The target is a short chain dehydrogenase/reductase family oxidoreductase from Strongyloidea.

Target sequence: MRNGILNAVEQTSPNMRARPRPRPRCVNHLSHFVISRQLRSLLARNAPSRIIFVSSICYNWYPLDFSDLQATNYGDSYLQYSRSKLMNHMTAFKLAREKEDGVTVNVLEPGVIETKLLRRGGYTGGPVKDGSYASVHLVMSDELKDTTASYFNHRGNKITSLSSDSTDTSQQDRLWEMSEEICKKFGINF

Starting minibinder sequence: MSDFMYIPYKDPEDKKDKVFFIDIDEGIVYRLSEDKKMTPLEIEIFEKLPDLMELLKEISKEL

Predicted starting complex, target first:
Amino acid sequence: MRNGILNAVEQTSPNMRARPRPRPRCVNHLSHFVISRQLRSLLARNAPSRIIFVSSICYNWYPLDFSDLQATNYGDSYLQYSRSKLMNHMTAFKLAREKEDGVTVNVLEPGVIETKLLRRGGYTGGPVKDGSYASVHLVMSDELKDTTASYFNHRGNKITSLSSDSTDTSQQDRLWEMSEEICKKFGINF
Amino acid sequence: MSDFMYIPYKDPEDKKDKVFFIDIDEGIVYRLSEDKKMTPLEIEIFEKLPDLMELLKEISKEL
């Protein structure tokens, strides 16, 4: 099977294969961390460039517990999901301030309907409809070209009342260092 | 409960807004373009991602 190199038109997947959902975990945040950092120099060479992380309205429901970032045996899936989204905010904001290289990094709560449409189009091999990324389109505007370290809802409105856990640079740095230590154990360097 | 990343960009040939869509949950990258020719940026992204996604899969097994 070919590895995820395709547009939705060139690959056809049965609807049944689109059903499984992995549990929210620190691993999902680690994927954002690794992918964004590994692509950063490429995006900087093609500046101006943008990276958009996905969050949710639940991102501020539970604080991080740095002694148990994995929370893998915890029974409350909403707590695990909430913390993964908080970590996405923290990493996006650290990425945004780490370098001034023409790469902006923002966080978006996408619309529930548009994300369903996007996966549906991709899994059936049909064209992806404009409505499938409508909220992303709103934050792609030229007026926002220099905007970074910001959070937008699915209507394109900037959310300015951010949780202190997401904006605390000491906590962002701590999460970053822990994420690098995990990556280093697997031979990933930045 | 979905986990995505987006990399929006402006296509240098037709000046239209386009998006790379990365489905973190499924490990799939979508190039949201009907144009069969890839730009140099798109080629470089698609050359890096398969090895990276395989590495992330190994990490998830250990954690």
């Amino acid at each position: 099977m070919r590895n995820g190199i395709l547009n939705a038109v060139e690959q056809t997947s049965p609807n049944m294969r689109a059903r499984p959902r992995p549990r929210p975990r620190c691993v999902n945040h680690l994927s954002h961390f690794v992918i964004s950092r590994q692509l950063r120099s490429l995006l900087a060479r093609n500046a101006p460039s943008r990276i958009i992380f996905v969050s949710s309205i639940c991102y501020n429901w539970y604080p991080l517990d740095f002694s148990d970032l994995q929370a893998t045996n915890y029974g409350d899936s909403y707590l695990q999901y909430s913390r993964s989204k908080l970590m996405n905010h923290m990493t996006a904001f650290k990425l945004a301030r780490e370098k001034e290289d023409g790469v902006t990094v923002n966080v978006l709560e996408p619309g529930v309907i548009e994300t369903k449409l996007l996966r549906r189009g991709g899994y059936t091999g049909g064209p992806v409809k404009d409505g499938s990324y409508a909220s992303v389109h709103l934050v792609m505007s030229d007026e926002l070209k220099d905007t970074t370290a910001s959070y937008f809802n699915h209507r394109g409105n900037k959310i300015t009342s951010l949780s202190s856990d997401s904006t605390d640079t000491s906590q962002q740095d701590r999460l970053w260092e822990m994420s690098e230590e995990i990556c280093k154990k697997f031979g990933i360097n930045f | 409960m979905s986990d995505f990343m987006y990399i929006p960009y402006k296509d240098p040939e037709d000046k239209k807004d386009k998006v790379f869509f990365i489905d973190i949950d499924e490990g799939i990258v979508y190039r949201l373009s009907e144009d069969k020719k890839m730009t140099p940026l798109e080629i470089e992204i698609f050359e890096k991602l398969p090895d990276l996604m395989e590495l992330l899969k190994e990490i998830s097994k250990e954690l």

All structures and effects on binding described here come from computation, not from experiment.

## Candidate 1: positions 26 and 29

With p.Glu26Val + p.Val29Leu, the binder ranks worse than the starting design, which remains the template for further substitutions. Its loop residue 26 and third-strand residue 29 only graze the target, before and after. However, the binder moves, and its Asp23 loses a salt bridge to target Arg119, so the cost may be indirect.

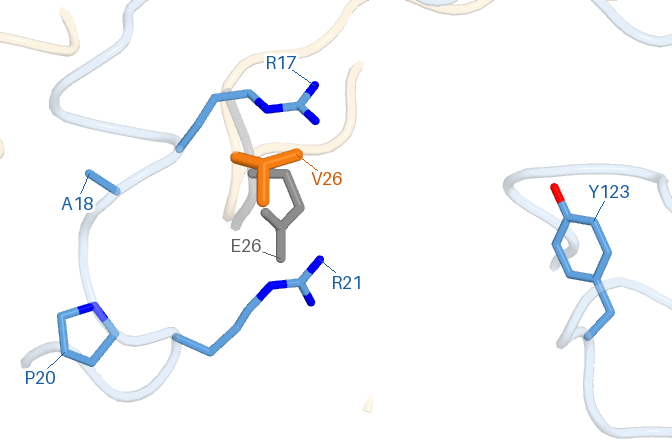
The p.Glu26Val site, with the old side chain in gray, the new one in orange, and target residues including Arg17, Arg21 and Tyr123 in blue. These views use one predicted model apiece and draw its polar contacts as dashes; the text goes by what most predictions agree on, which may be fewer bonds.

## Candidate 2: positions 3 and 24

The loop substitutions p.Asp3His + p.Ile24Ser are predicted to weaken binding. Binder His3 keeps the hydrogen bond to target Asn28 but cannot replace aspartate's salt bridge to Lys85. Binder Ser24 trades isoleucine's packing against target Asn28 and Ser31 for a hydrogen bond to His32. Either the lost charge pair or the smaller side chain could be responsible.

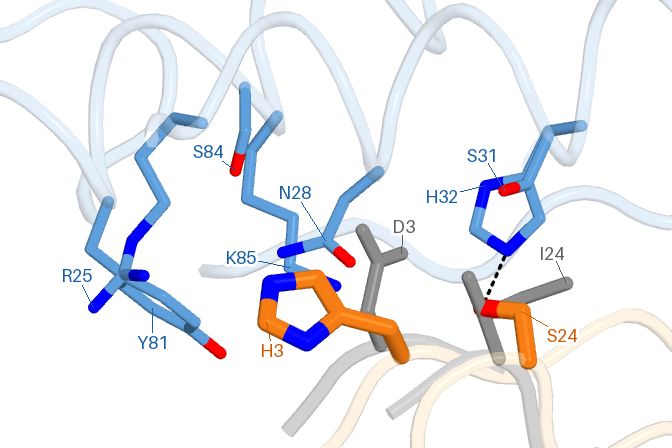
View of p.Asp3His + p.Ile24Ser with target Asn28, Ser31, His32 and Lys85.

## Candidate 3: position 26

On its own, p.Glu26Leu leaves predicted affinity about the same and is not kept. Glutamate only brushes the target, whereas leucine rests against target Arg119. This loop position seems to accept a hydrophobic side chain without profiting from it.

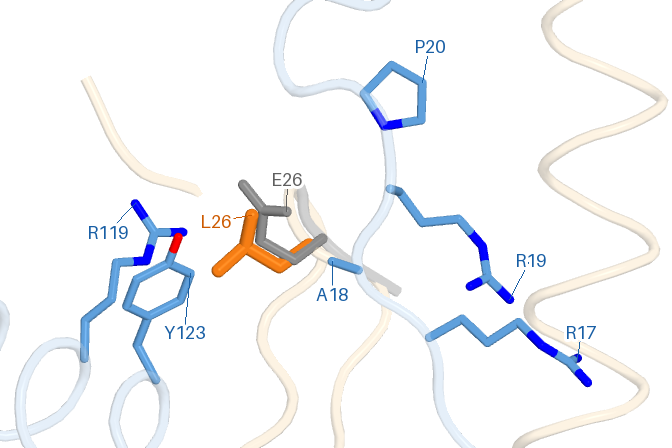
The p.Glu26Leu site beside target Arg17, Arg119 and Tyr123.

## Candidate 4: position 24

Predicted affinity is lower with p.Ile24Ala. Alanine touches target His32 but gives up isoleucine's contacts with Asn28 and Ser31, and binder Phe4 loses its backbone hydrogen bond to that histidine. This isolated change suggests that the loop needs bulk against the target helix, which may also help explain the serine result.

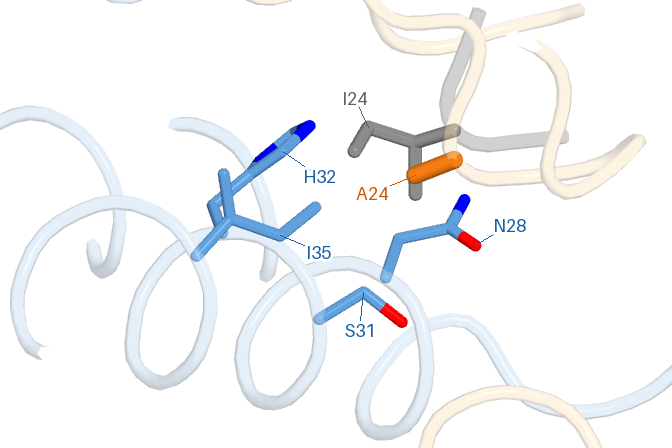
Target Asn28, Ser31, His32 and Ile35 around p.Ile24Ala.

## Candidate 5: positions 38, 56 and 62

The combination p.Met38Leu + p.Leu56Ile + p.Glu62Arg scores below the template. Binder loop residue 38 lets go of target Ile5. In the binder's helix, Ile56 retains target Ser31 and Ile35 but loses Val34, while Arg62 meets target Phe186 as glutamate does. Even conservative swaps alter shape and can loosen packing, though no single substitution can be blamed here.

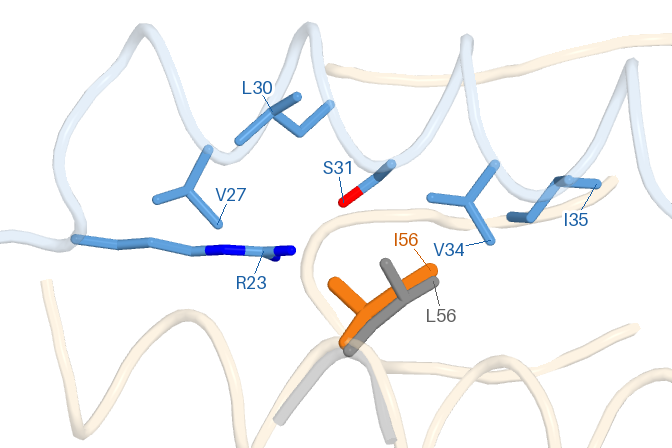
Close-up of p.Leu56Ile with target Ser31, Val34 and Ile35.

## Candidate 6: positions 6 and 48

Together, p.Tyr6Phe + p.Lys48Ile are predicted to strengthen binding, and this candidate becomes the template. On the binder's first strand, Phe6 preserves tyrosine's backbone hydrogen bond to target Ile52 and its contacts with Ile52, Val54, Leu118 and Val136. In the binder's helix, Ile48 takes over lysine's place against target Leu39.

The binder shifts, but both positions keep their partners. Removing a hydroxyl and a charge from these hydrophobic surroundings plausibly lowers the cost of shedding water, although the two contributions cannot be separated.

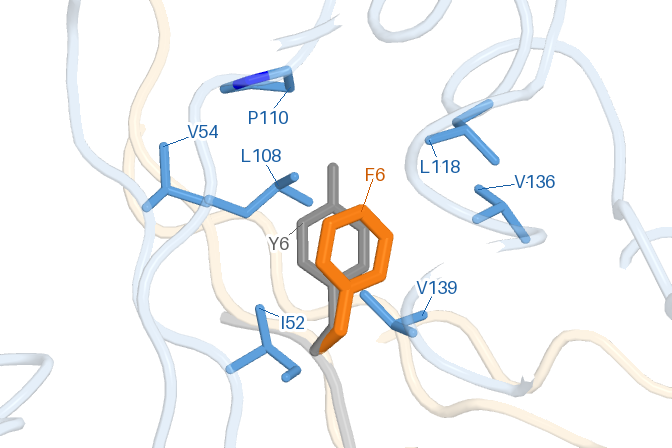
The p.Tyr6Phe site among target Ile52, Val54, Leu118 and Val136.

## Candidate 7: position 8

The substitution p.Pro8Val ranks better and is carried forward. Proline, in the binder's first strand, lies against target Arg50, Ile52 and Met140. Valine keeps only the Arg50 contact but adds a backbone hydrogen bond with that residue. Nearby, binder Ile7 gains contact with target Leu39, and binder Tyr9 with target Leu43 and Ser49.

Valine favors strand geometry and has the backbone NH that proline lacks, so it probably helps this stretch pair with the target's strand.

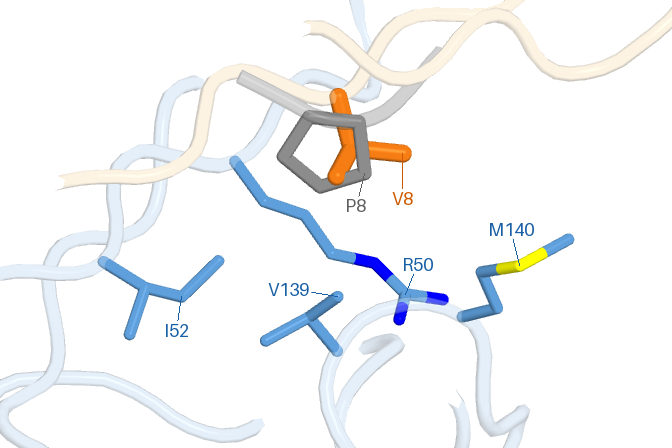
View of p.Pro8Val with target Arg50, Ile52, Val139 and Met140.

## Candidate 8: positions 13, 21 and 50

Predicted affinity is higher with p.Glu13Ile + p.Phe21Leu + p.Pro50Val, and all three enter the template. Binder residue 13 has no lasting target partner in either form. On the binder's second strand, Leu21 only skims target Ile113 and Leu118, where phenylalanine sits against Leu118, and binder Val50 just reaches target Gln11.

These contacts do not explain the gain. One possibility is that removing proline regularizes the binder's helix, whose neighboring Leu49 moves from target Ile35 to Leu39.

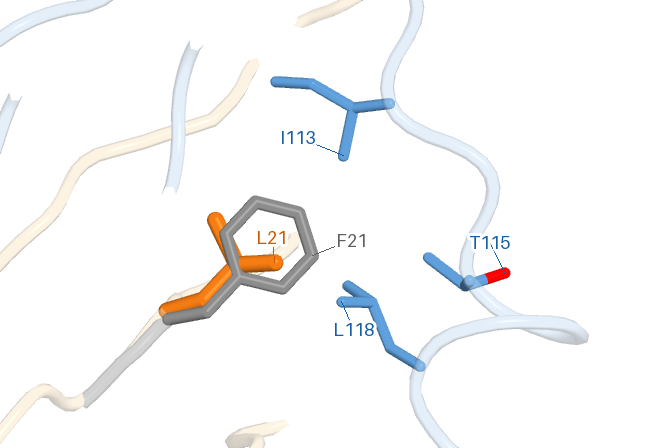
Target Ile113, Thr115 and Leu118 around p.Phe21Leu.

## Candidate 9: positions 6, 10 and 26

The set p.Phe6Leu + p.Lys10Arg + p.Glu26Asp ranks level with the template and is not adopted. Binder Leu6 stays paired with target Ile52 but loses the ring's contacts with Val54, Ile113, Val136 and Val139. Binder residue 10 remains peripheral, and Asp26 drops glutamate's salt bridge to target Arg17. These losses cost surprisingly little, a reminder that a modelled contact need not be an essential one.

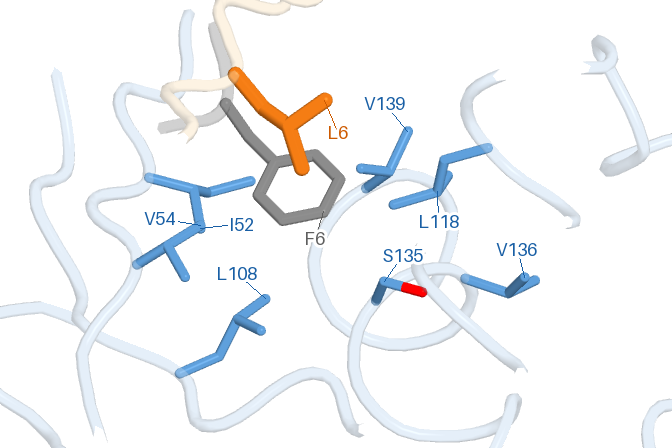
Close-up of p.Phe6Leu with target Ile52, Val54, Val136 and Val139.

## Candidate 10: positions 26 and 34

No clear change in binding is predicted for p.Glu26Asp + p.Glu34Asp, so the template stands. Both binder loop residues keep their charge but shorten, and the binder repositions. Residue 26 again loses its bridge to target Arg17, and residue 34 its faint contact with target Tyr123. Neither interaction appears to contribute much.

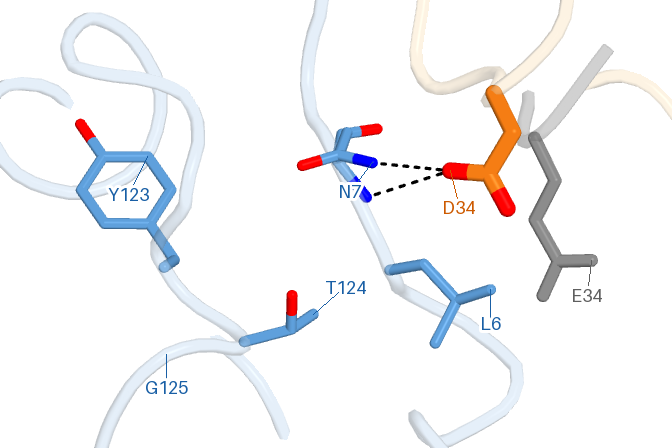
The p.Glu34Asp site with target Leu6, Asn7 and Tyr123.

## Candidate 11: positions 3, 6 and 46

Combining p.Asp3Glu + p.Phe6Asp + p.Phe46Leu is expected to reduce affinity. Binder Glu3 preserves the salt bridge to target Lys85 but loses the hydrogen bonds to Asn28 and His32, and binder helix residue 46 parts from target Asn7. Binder Asp6 retains only target Ile52.

Leucine at position 6 sheds the same contacts without an evident penalty. If this position is to blame, the likelier reason is a charge placed in hydrophobic surroundings.

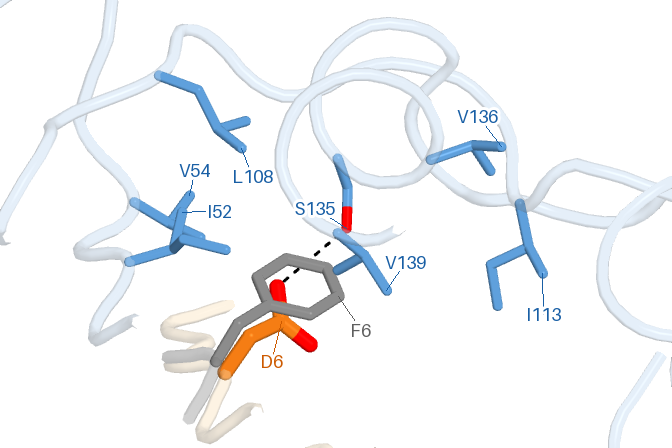
View of p.Phe6Asp among target Ile52, Val54, Ile113 and Val136.

## Candidate 12: position 1

With p.Met1Ile, predicted affinity is essentially unchanged, and methionine stays. At the binder's N-terminus, isoleucine keeps target Tyr81 but loses Tyr78, while binder Ser2 gives up its backbone hydrogen bonds to target Tyr81 and Lys85. The exact fit of this tip seems to matter little.

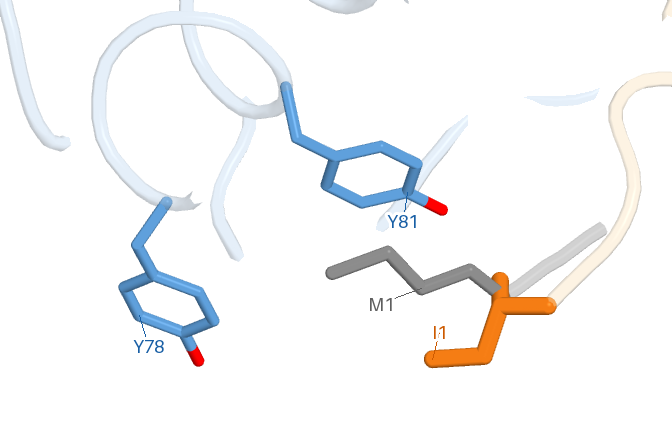
Target Tyr78 and Tyr81 beside p.Met1Ile.

## Candidate 13: positions 1, 27 and 63

The candidate carrying p.Met1Tyr + p.Gly27Lys + p.Leu63Lys scores on a par with the template and is set aside. Binder Tyr1 meets target Tyr78 and Tyr81 as methionine does, and binder Lys27, on the third strand, merely grazes the target. At the binder's C-terminus, lysine abandons leucine's contacts with target Val27 and Phe186. The binder resettles with its Met53 against target Ile35, which may compensate.

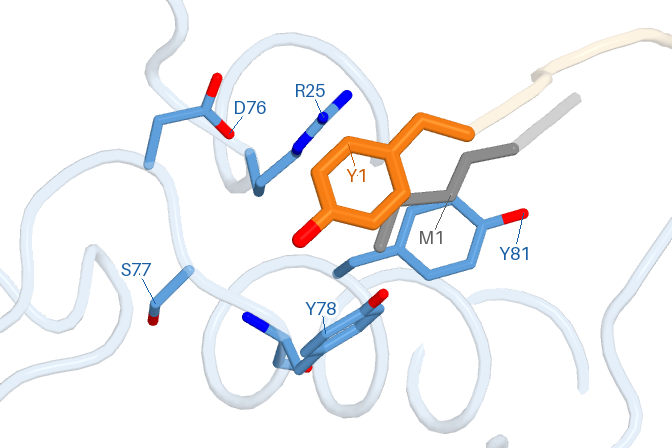
Close-up of p.Met1Tyr with target Arg25, Tyr78 and Tyr81.

## Candidate 14: positions 6, 7 and 10

Predicted affinity is far lower with p.Phe6Val + p.Ile7Trp + p.Lys10Thr, all in the binder's first strand. Of phenylalanine's partners, Val6 holds only target Ile52. Binder Trp7 keeps isoleucine's contacts with target Leu39, Leu43 and Ile51 and adds Ile35, while binder Thr10 stays at the margin.

The binder also changes its seating. A much larger side chain on one face of the strand and a smaller one on the other may spoil the fit, but their effects are not isolated.

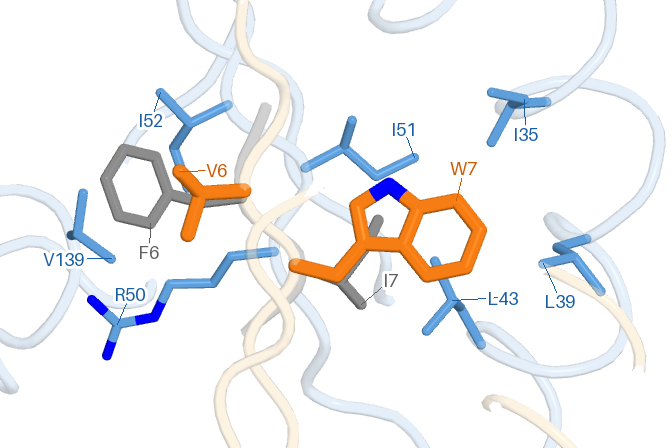
View of p.Phe6Val + p.Ile7Trp with target Ile35, Leu39, Leu43, Ile51 and Ile52.

## Candidate 15: positions 2 and 34

The loop substitutions p.Ser2Lys + p.Glu34Tyr make little difference to the ranking and are not retained. Binder Lys2 loses the backbone hydrogen bonds to target Tyr81 and Lys85, while binder residue 34, previously marginal, now lies against target Leu6. The loss and gain may cancel, or both may be minor.

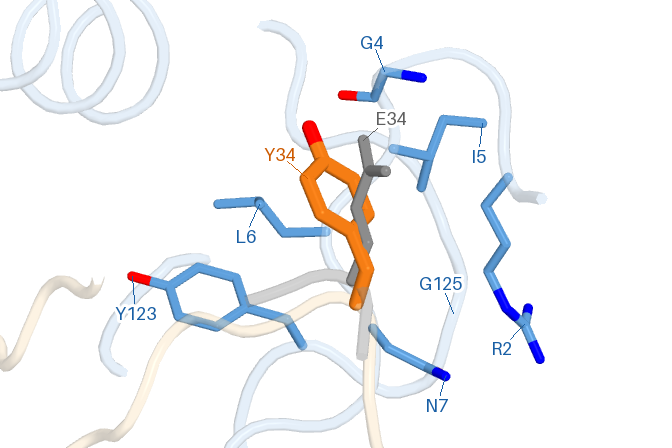
The p.Glu34Tyr site near target Ile5, Leu6 and Tyr123.

## Candidate 16: position 30

Affinity is expected to hold steady with p.Tyr30Thr, leaving the template as it is. On the binder's third strand, threonine loses tyrosine's contacts with target Thr115 and Arg119. As the binder adjusts, its Phe4 and Leu21 reach target Leu118, possibly making up for the missing ring.

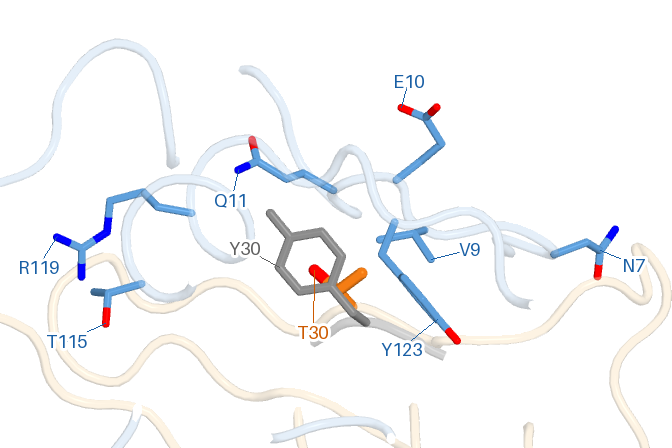
Target Glu10, Gln11, Thr115 and Arg119 around p.Tyr30Thr.

## Candidate 17: positions 31 and 43

The pair p.Arg31Met + p.Ile43Leu ranks about even with the template and is not carried forward. Binder strand residue 31 loses only a glancing contact with target Tyr123, and binder helix residue 43 has no persistent partner either way. Binder Ile7 loses contact with target Leu39 and Ile51, without an apparent cost.

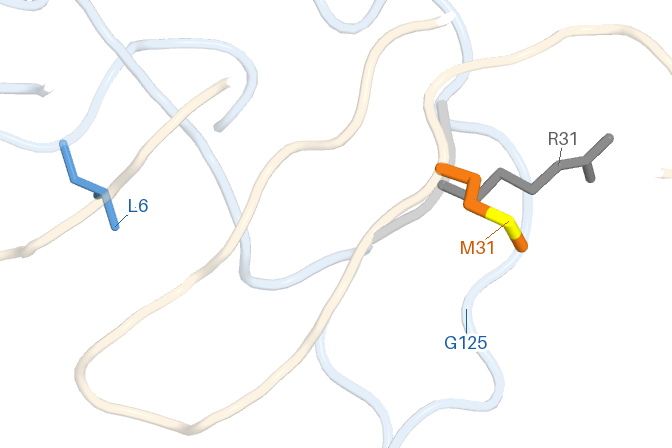
Close-up of p.Arg31Met with target Leu6 and Gly125.

## Candidate 18: positions 8 and 26

Introducing p.Val8Pro + p.Glu26Asp is predicted to weaken binding, so neither is kept. Binder residue 26 switches its salt bridge from target Arg17 to Arg19. Since Asp26 appears in neutral candidates and valine outranks proline when tested alone, Pro8 is the likelier cause.

The contacts do not show why: proline here keeps a backbone hydrogen bond with target Arg50 and even adds contact with Ile52. Its constrained backbone, able to accept a hydrogen bond but not donate one, may still suit the strand less well.

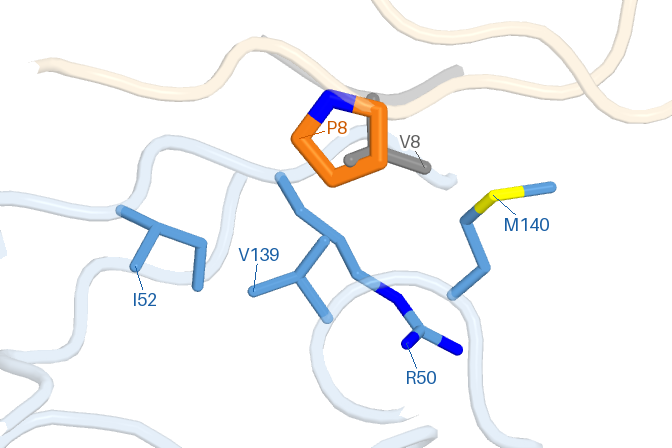
The p.Val8Pro site with target Arg50, Ile52, Val139 and Met140.

## The resulting design

Candidate 8 is the best overall and ranks far better than the start, with a confidently predicted interface. It carries p.Tyr6Phe + p.Pro8Val + p.Glu13Ile + p.Phe21Leu + p.Lys48Ile + p.Pro50Val.

Final sequence: MSDFMFIVYKDPIDKKDKVFLIDIDEGIVYRLSEDKKMTPLEIEIFEILVDLMELLKEISKEL

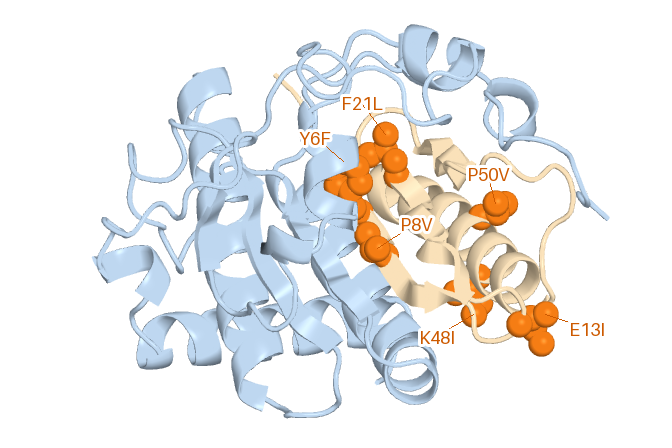
The whole final complex, with the target in pale blue, the binder in pale orange, and side chains that differ from the start as orange spheres.

## What the target wants

The predictions favor a binder that extends the target's sheet, with binder Phe4, Phe6 and Val8 pairing backbone to backbone with target Val54, Ile52 and Arg50. Position 8 prefers valine to proline. Position 6 suits a sizeable nonpolar side chain such as phenylalanine, with leucine apparently tolerated. Aspartate there, or valine together with tryptophan at position 7, appears only in poorer candidates and is best avoided.

The binder's helix supplies a second hydrophobic surface: Ile48, Leu49, Leu52 and Leu56 cover the target helix around Val34, Ile35 and Leu39. The favored design has a nonpolar residue at 48 and no proline at 50, though neither change is tested alone.

Near target Asn28, the predictions favor keeping the bulk of binder Ile24 over alanine or serine. Less certainly, they favor binder Asp3, which combines hydrogen bonds to target Asn28 and His32 with a salt bridge to Lys85. The binder's termini and its positions 26, 30, 31 and 34 appear more permissive, accepting substitutions with little change in predicted affinity.